Target, a DUF1659 domain-containing protein from Bacillaceae: MAISNPFDTNVQLVFDAGVDGEGKPVFKKRTYSNFKTDSTPDQIYQVAQALSSLNNLPLYSVQRVDKHEIVE

Starting binder, a 120-residue nanobody, numbered sequentially along its chain: QVQLQESGGGLVQAGGSLRLSCAASGSTSSIFLMGWYRQAPGKEREQVAGILSDGNTFYADSVKGRFTISRDNDTVYLQMNSLKPEDTAVYYCAAAEDIDEEYYRYRGYWGQGTQVTVSS

Modelled complex:
């Protein structure tokens, strides 16, 4: 029976940066690494919302990217 | 109700190291995130590193492997190794206070900034 072991967790945040000079939406994407692989969705969302507040940019999306190794 | 005081900035040659400190004082019991931002002239402020009250850390990709954030009580440190001219910026300590857990409301605090200049 194969087992999936997580070894890396990155978080990608997209912030709403308003509009450009033509009125089109602008977004800013930031990738953060070195999160513990057992971080919960609540912990990650808490960080995302706090960074939104500190950056003074509304949070548009939060994505979690995990890497796993598959072993027997 | 929270005050942040940075120290440790300065001028350093490329490849060198600096250690920034940020002491938090006041009503710090609900601070759950401390960290560092930086802003170069004419550029947007960007997050560099953060540390949670449970010890979990995270870094911007541009500094991963070179910078290390750590905390001792209400003082946060940023060890910056292998510095590059592109790291030149004003570094700001930042903290987030949880003011309404039910609605994910947070209050931010900022230090006045410390200049880091990396010469080539």
């Amino acid at each position: 029976m194969a087992i999936s072991n997580p070894f890396d967790t990155n978080v990608q945040l997209v912030f709403d940066a308003g509009v450009d000079g033509e009125g089109k939406p602008v977004f800013k994407k930031r990738t953060y690494s070195n999160f513990k692989t057992d971080s919960t969705p609540d912990q990650i969302y808490q960080v995302a919302q706090a960074l939104s507040s500190l950056n003074n940019l509304p949070l548009y999306s939060v994505q979690r990217v995990d890497k796993h190794e598959i072993v027997e | 109700q929270v005050q942040l005081q940075e120290s440790g900035g300065g001028l350093v040659q490329a490849g060198g190291s600096l250690r920034l400190s940020c002491a938090a004082s006041g009503s710090t019991s609900s601070i759950f995130l401390m960290g560092w931002y930086r802003q170069a002239p004419g550029k947007e402020r960007e997050q560099v590193a953060g540390i949670l009250s449970d010890g979990n850390t995270f870094y911007a990709d541009s500094v991963k492997g070179r910078f290390t954030i750590s905390r001792d009580n209400d003082t946060v440190y940023l060890q910056m190794n292998s510095l590059k001219p592109e790291d030149t910026a004003v570094y700001y300590c930042a903290a987030a206070e949880d003011i309404d857990e039910e609605y994910y409301r947070y209050r931010g605090y900022w230090g006045q900034g410390t200049q880091v200049t990396v010469s080539s």

The site has two parts. A helical stretch of the target presents hydrophobic Val47, Ala50, Leu51 and Leu54 among polar Gln43, Gln46, Gln49 and Ser53. Beside it, a strand bearing Tyr32 and Ser33 runs into a loop bearing Asn34, Phe35, Lys36 and Ser39. The nanobody meets this surface with all three CDR loops and part of its framework.

Every structure and binding outcome here is predicted, not measured. Mutations are always in the binder, and each trial is compared with the parent, the best design so far.

## Trial 1: Phe32His, Thr57Tyr, Ala96Leu

With these three mutations installed, the binder is predicted to be inferior. In the parent, Phe32 rests against target Gln46 and Ala50, while Thr57 and Ala96 only graze the target. The variant has no reliable pose, so added polarity at 32 or added bulk at 57 and 96 could each be responsible.

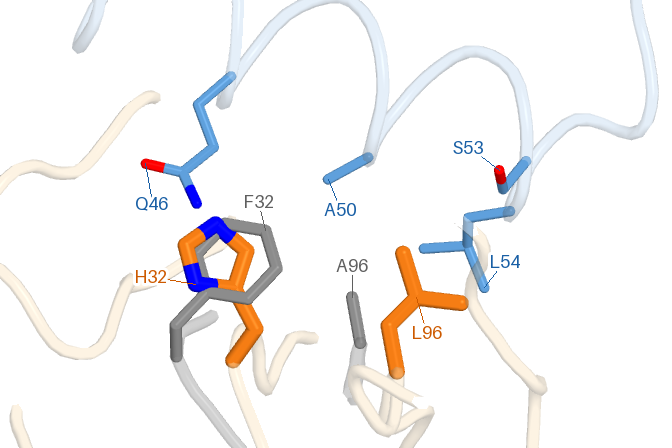
Ala96Leu and Phe32His near target Gln46, Ala50, Ser53 and Leu54, with old side chains gray, new ones orange and target residues blue. The close-ups each come from a single predicted structure, whose polar contacts are dashed; the description keeps to bonds found in a majority of the models.

## Trial 2: Asn56Ile, Tyr104Gln

Following these mutations, predicted binding is reduced. The parent's Asn56 hydrogen-bonds to target Ser39 and the Lys36 backbone, and its Tyr104 lies against target Tyr45. Isoleucine's side chain cannot form those bonds, and glutamine lacks the ring, but no dependable pose emerges to show which loss matters.

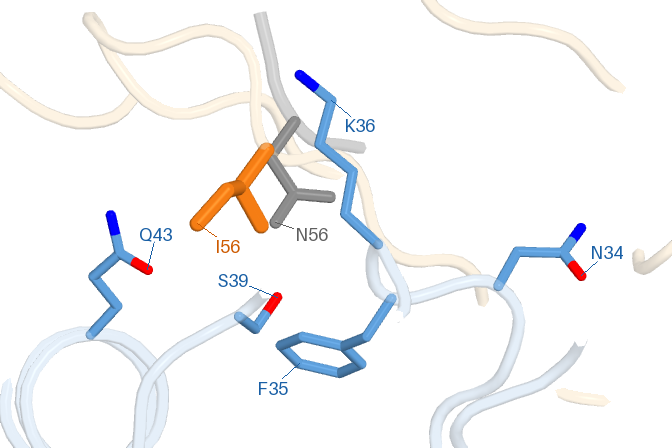
Asn56Ile beside target Asn34, Phe35, Lys36, Ser39 and Gln43.

## Trial 3: Asp54Ser, Tyr106Phe, Gly108Tyr

For modelled binding, this combination is detrimental. The parent's Asp54 hydrogen-bonds to target Gln43, Tyr106 covers target Gln46, Gln49 and Ala50, and Gly108 just reaches target Leu54. A shortened polar group, a missing hydroxyl or a ring replacing glycine might each interfere; the variant's placement is too uncertain to tell.

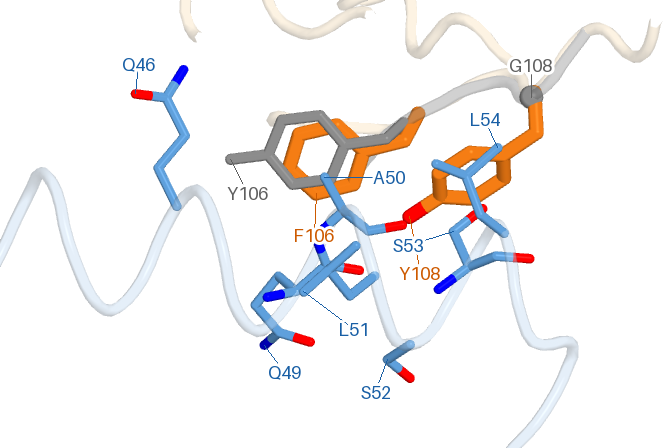
Tyr106Phe and Gly108Tyr, laid onto the parent's pose, near target Gln46, Gln49, Ala50, Ser53 and Leu54.

## Trial 4: Asn56Ile, Tyr59Phe

With this pair, the binder's predicted hold loosens. The parent's Tyr59 touches target Asn34 and pairs backbone to backbone with target Ser33, a bond that needs no ring hydroxyl. No convincing pose is found. Both variants carrying Ile56 have lost, which may reflect the missing Asn56 hydrogen bonds in this parent.

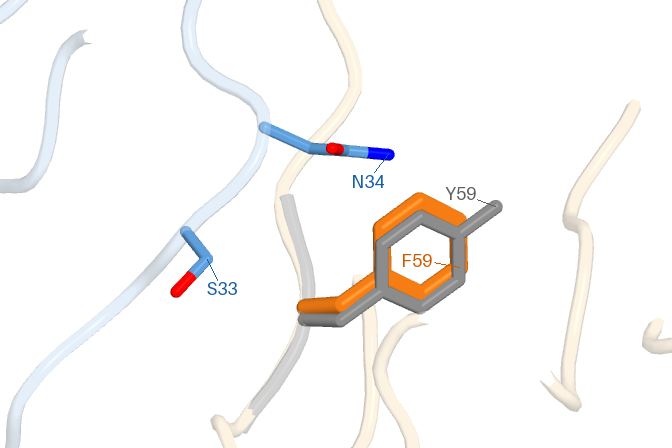
Tyr59Phe beside target Ser33 and Asn34.

## Trial 5: Leu52Ser, Asn56Ile, Tyr59Phe

Predicted affinity after these three mutations is greatly improved. Leu52 sits against target Val47, whereas the smaller Ser52 scarcely reaches it. Ile56 now nestles against target Phe35, Gln43 and Val47, and Phe59 keeps the backbone bond to target Ser33. In CDR1, Phe32 gains target Val47, and Leu33 gains target Ala50 and Leu51.

Only Leu52Ser separates this variant from trial 4. Shrinking residue 52 plausibly makes room for Ile56 and lets CDR1 settle onto the hydrophobic helix face. All three mutations pass into the new parent.

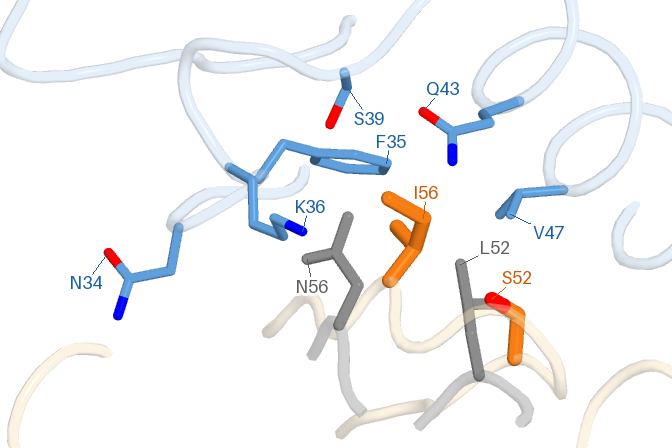
Asn56Ile and Leu52Ser near target Phe35, Lys36, Ser39, Gln43 and Val47.

## Trial 6: Ser53Asp

With Ser53Asp installed, the binder is predicted to be far inferior. Binder Ser53 has no stable target contact, and the variant has no reliable pose, so contacts offer no explanation. A second carboxylate beside binder Asp54 might disturb CDR2.

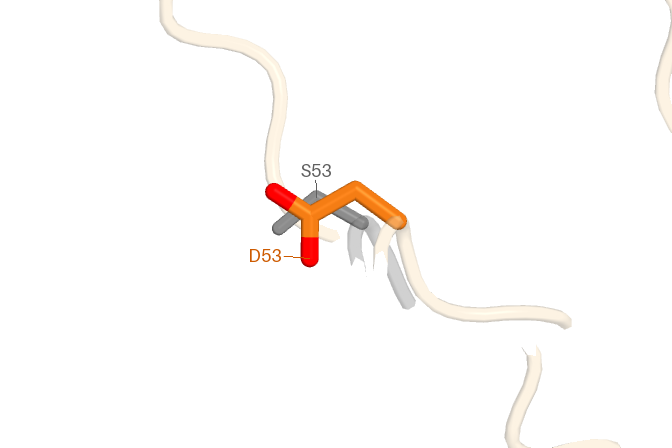
Ser53Asp, with no target residue close enough to be drawn.

## Trial 7: Ile56Asn, Phe59Tyr

Following these two reversions, computed binding is sharply reduced. The packing of Ile56 against target Phe35, Gln43 and Val47 is given up, and no trustworthy pose remains. This variant is the starting binder with Leu52Ser alone, so the serine's benefit appears to depend on one or both of its partners.

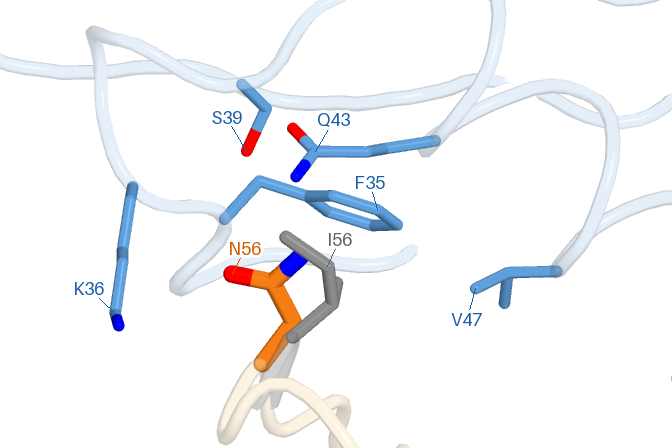
Ile56Asn beside target Phe35, Lys36, Ser39, Gln43 and Val47.

## Trial 8: Glu101Arg, Glu102Arg

For predicted binding, this double charge reversal in CDR3 is beneficial. Arg101 leans on target Gln46, which Glu101 only brushes, while residue 102 makes no lasting contact in either form. Elsewhere, binder Lys64 gains a salt bridge to target Asp8, and binder Asp61 regains a hydrogen bond to target Ser33 lost in trial 5. Arginine's reach or the more positive charge may help, though the two mutations cannot be separated. Both join the parent.

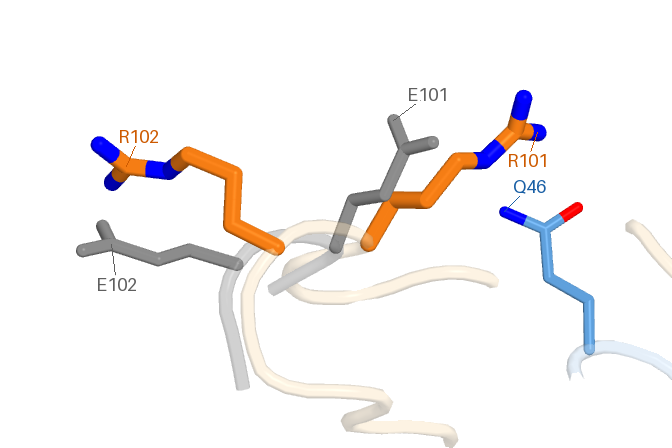
Glu101Arg and Glu102Arg near target Gln46.

## Trial 9: Tyr106Leu

With Tyr106Leu, the modelled hold loosens greatly. Like tyrosine, leucine touches target Gln49 and Ala50 and makes a backbone hydrogen bond to target Ser53. The Asp61 bond to target Ser33 disappears, but the local contacts do not explain so large a loss. Tyrosine's broad ring or its hydroxyl may support the fit in a way leucine cannot.

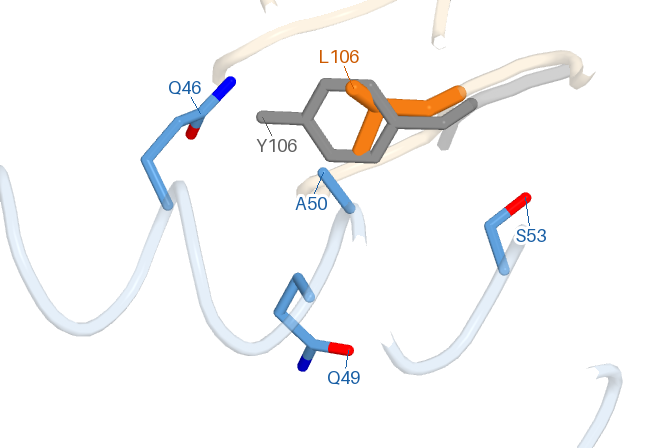
Tyr106Leu beside target Gln46, Gln49, Ala50 and Ser53.

## Trial 10: Phe32Leu, Tyr109Met

Predicted affinity after this pair is greatly reduced. Phe32 spans target Gln46, Val47 and Ala50, but Leu32 reaches only Gln46, and binder Ile56 also loses Val47. Residue 109 skims target Leu54 either way. Poorer cover of the helix is the likelier cause, although Tyr109Met may contribute.

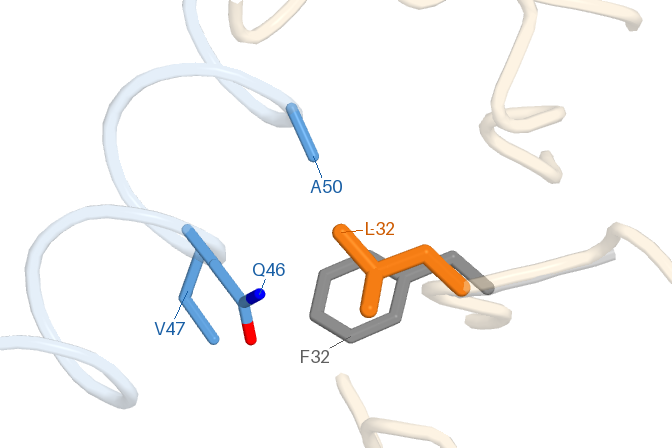
Phe32Leu beside target Gln46, Val47 and Ala50.

## Trial 11: Ser52Ile, Ile56Ser, Phe58Tyr

With these mutations installed, the binder is expected to be far inferior. Ile52 gains target Val47, but Ser56 abandons the isoleucine's contacts and merely grazes target Lys36. Phe58 lies among target Tyr32, Phe35, Val47 and Leu51, whereas Tyr58 keeps only Tyr32. A hydroxyl may be unwelcome in that nonpolar cluster, though the changes at 52 and 56 could also dislodge the ring.

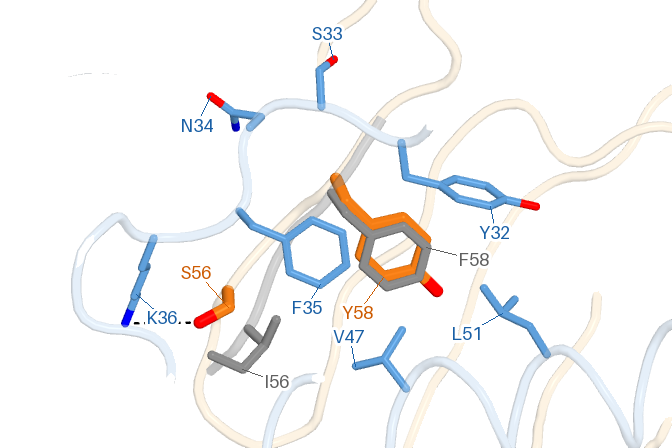
Phe58Tyr and Ile56Ser near target Tyr32, Phe35, Lys36, Val47 and Leu51.

## Trial 12: Tyr104Gln

Following Tyr104Gln, predicted binding is enhanced. Tyr104 lies against target Tyr45, Gln46 and Gln49, while Gln104 has no persistent contact. Ile56 gains target Ser39, and the Phe59 backbone and Asp61 gain hydrogen bonds to target Asn34. Binder Glu44 loses salt bridges to target Lys28 and Arg30, and binder Tyr37 loses its bond to target Asn55.

Removing the ring may let the binder shift toward the target's loop. The mutation, part of a losing pair in trial 2, helps by itself in this background and enters the parent.

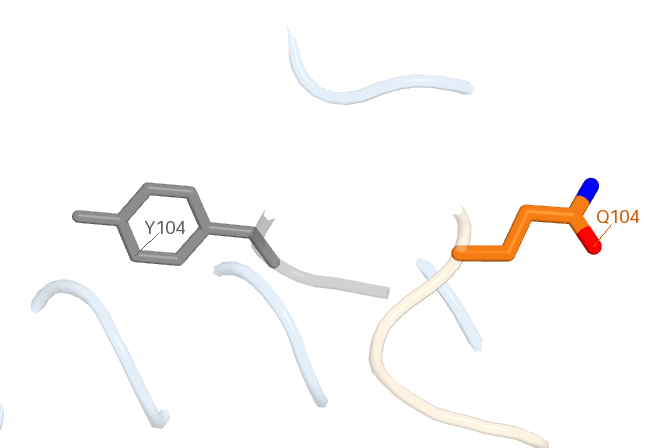
Tyr104Gln, with the old binder laid onto the new pose and no target residue close enough to be drawn.

## Trial 13: Ile56Val, Thr57Ala

For computed binding, these two truncations are detrimental. Val56 keeps target Phe35 and Gln43 but exchanges Ser39 for Val47, and residue 57 stays at the margin. Both hydrogen bonds to target Asn34 vanish, suggesting that the smaller pair seats CDR2 less well against the loop.

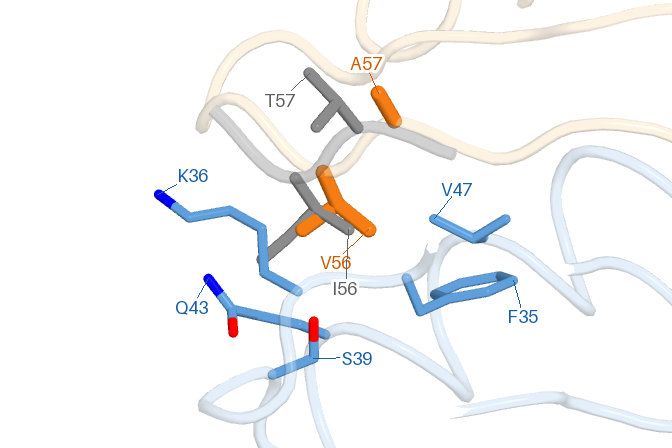
Ile56Val and Thr57Ala near target Phe35, Lys36, Ser39, Gln43 and Val47.

## Trial 14: Ser52Leu, Ile56Asn, Phe59Tyr

With the original CDR2 restored by these mutations, the predicted hold loosens greatly. Leu52 presses on target Gln43 and Val47, and Asn56 hydrogen-bonds to target Ser39, Gln43 and the Lys36 backbone. However, binder Phe32 loses target Val47, and binder Leu33 loses target Ala50 and Leu51, undoing the CDR1 gains of trial 5. The polar bonds apparently cannot repay that lost hydrophobic packing.

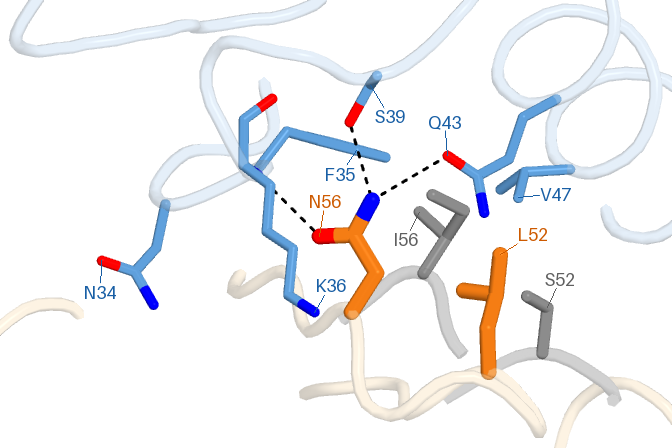
Ile56Asn and Ser52Leu near target Phe35, Lys36, Ser39, Gln43 and Val47.

## Trial 15: Asp54Leu, Tyr109Ser

Modelled affinity after this pair is greatly reduced. Binder Asp54 hydrogen-bonds to target Gln43, while its leucine replacement only brushes target Gln46. The bonds to target Asn34 also go. Losing a polar anchor is a reasonable explanation, but Tyr109Ser, though peripheral to the interface, could alter the support for CDR3.

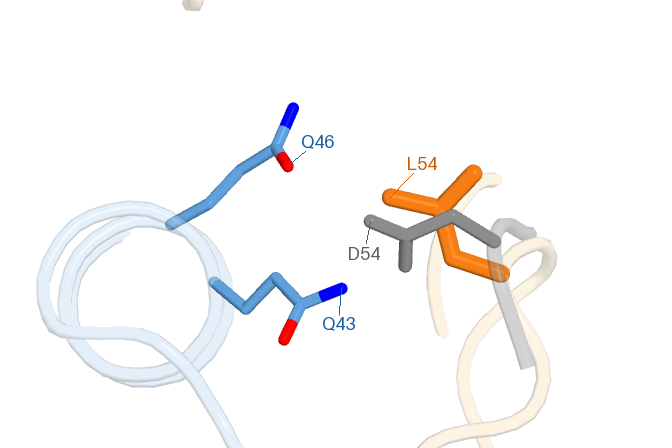
Asp54Leu near target Gln43 and Gln46.

## Trial 16: Leu33Trp, Tyr109Ile

With these two installed, the binder is predicted to be far inferior. The parent's Leu33 fits against target Ala50 and Leu51, where tryptophan may be too large. No credible pose is found, and residue 109 has now changed in three heavily losing variants, so its role remains open.

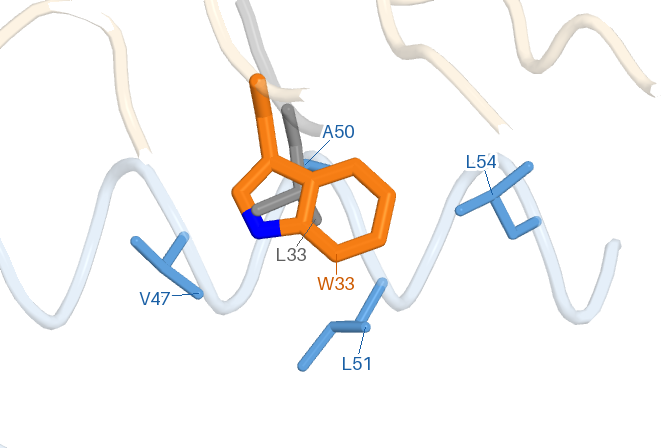
Leu33Trp beside target Val47, Ala50, Leu51 and Leu54.

## Trial 17: Ser52Leu, Ser53Tyr, Tyr106Phe

Following these mutations, expected binding is sharply reduced. Leu52 again rests on target Val47, and binder Leu33 again loses target Leu51. Binder Tyr53 finds no stable partner, and Phe106 keeps target Gln49 but loses Ala50. The pattern fits the idea that bulk at 52 holds CDR1 off the helix, without clearing the other two mutations.

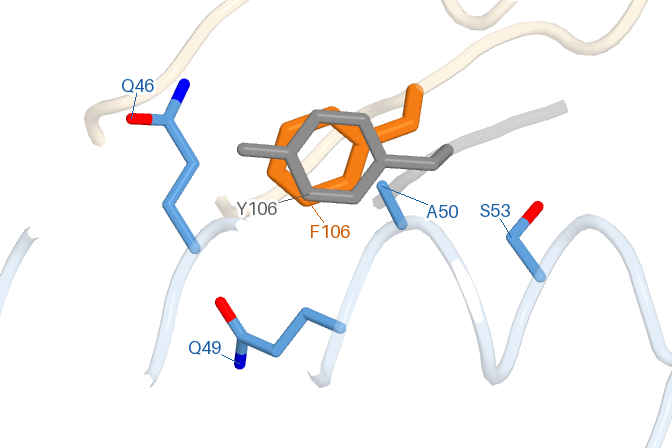
Tyr106Phe beside target Gln46, Gln49, Ala50 and Ser53.

## Trial 18: Thr57Asp, Arg107His

For predicted binding, this pair is detrimental. Before and after, residue 57 only skirts target Asn34 and Phe35, and residue 107 target Ser53. Binder Glu44 recovers its salt bridge to target Lys28, but the bonds to target Asn34 and the Ile56 contact with target Ser39 are lost. This partly reverses the exchange of trial 12, suggesting that the loop contacts are worth more.

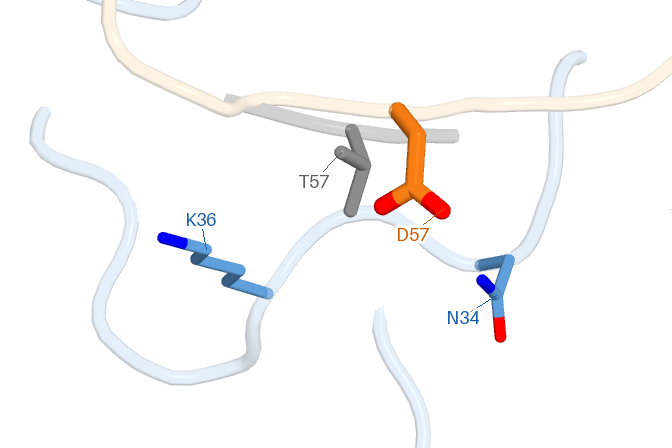
Thr57Asp near target Asn34 and Lys36.

## What the target asks of a binder

The best design is the parent established in trial 12: QVQLQESGGGLVQAGGSLRLSCAASGSTSSIFLMGWYRQAPGKEREQVAGISSDGITFFADSVKGRFTISRDNDTVYLQMNSLKPEDTAVYYCAAAEDIDRRYQRYRGYWGQGTQVTVSS

It carries Leu52Ser, Asn56Ile, Tyr59Phe, Glu101Arg, Glu102Arg and Tyr104Gln. It is predicted to bind far better than the starting nanobody, with a confidently modelled interface.

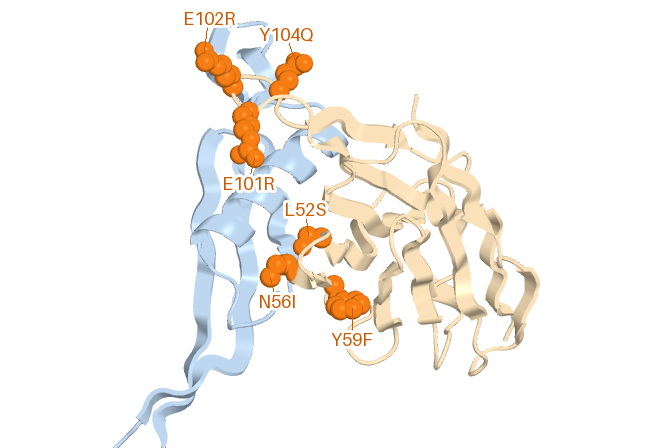
The final complex, with the target pale blue, the binder pale orange and side chains that differ from the start as orange spheres.

The predictions favor close hydrophobic cover of the target's helix and the adjoining Tyr32 and Phe35. On the binder, that means phenylalanine at 32 and 58, leucine at 33, tyrosine at 106, and isoleucine at 56 paired with a small serine at 52. Binder Tyr37, Ala94 and Trp110 cover target Leu54, though these positions go untested.

Around this core, the models favor polar anchors: binder Asp54 to target Gln43, the Phe59 backbone to target Ser33 and Asn34, and binder Asp61 to Asn34. In CDR3 they prefer the arginine pair at 101 and 102 to glutamates, and glutamine to tyrosine at 104.

The clearest things to avoid are aspartate at binder position 53, leucine at 106 and, alongside Ile56, leucine at 52. On the weaker evidence of combined mutations, the predictions also disfavor losing the ring at 32, enlarging 33, shortening 56, adding a hydroxyl at 58 and replacing residues 54, 57 or 109. Extra hydrogen bonds or salt bridges appear to be a poor trade when they cost packing on the helix or the fit against the target's loop.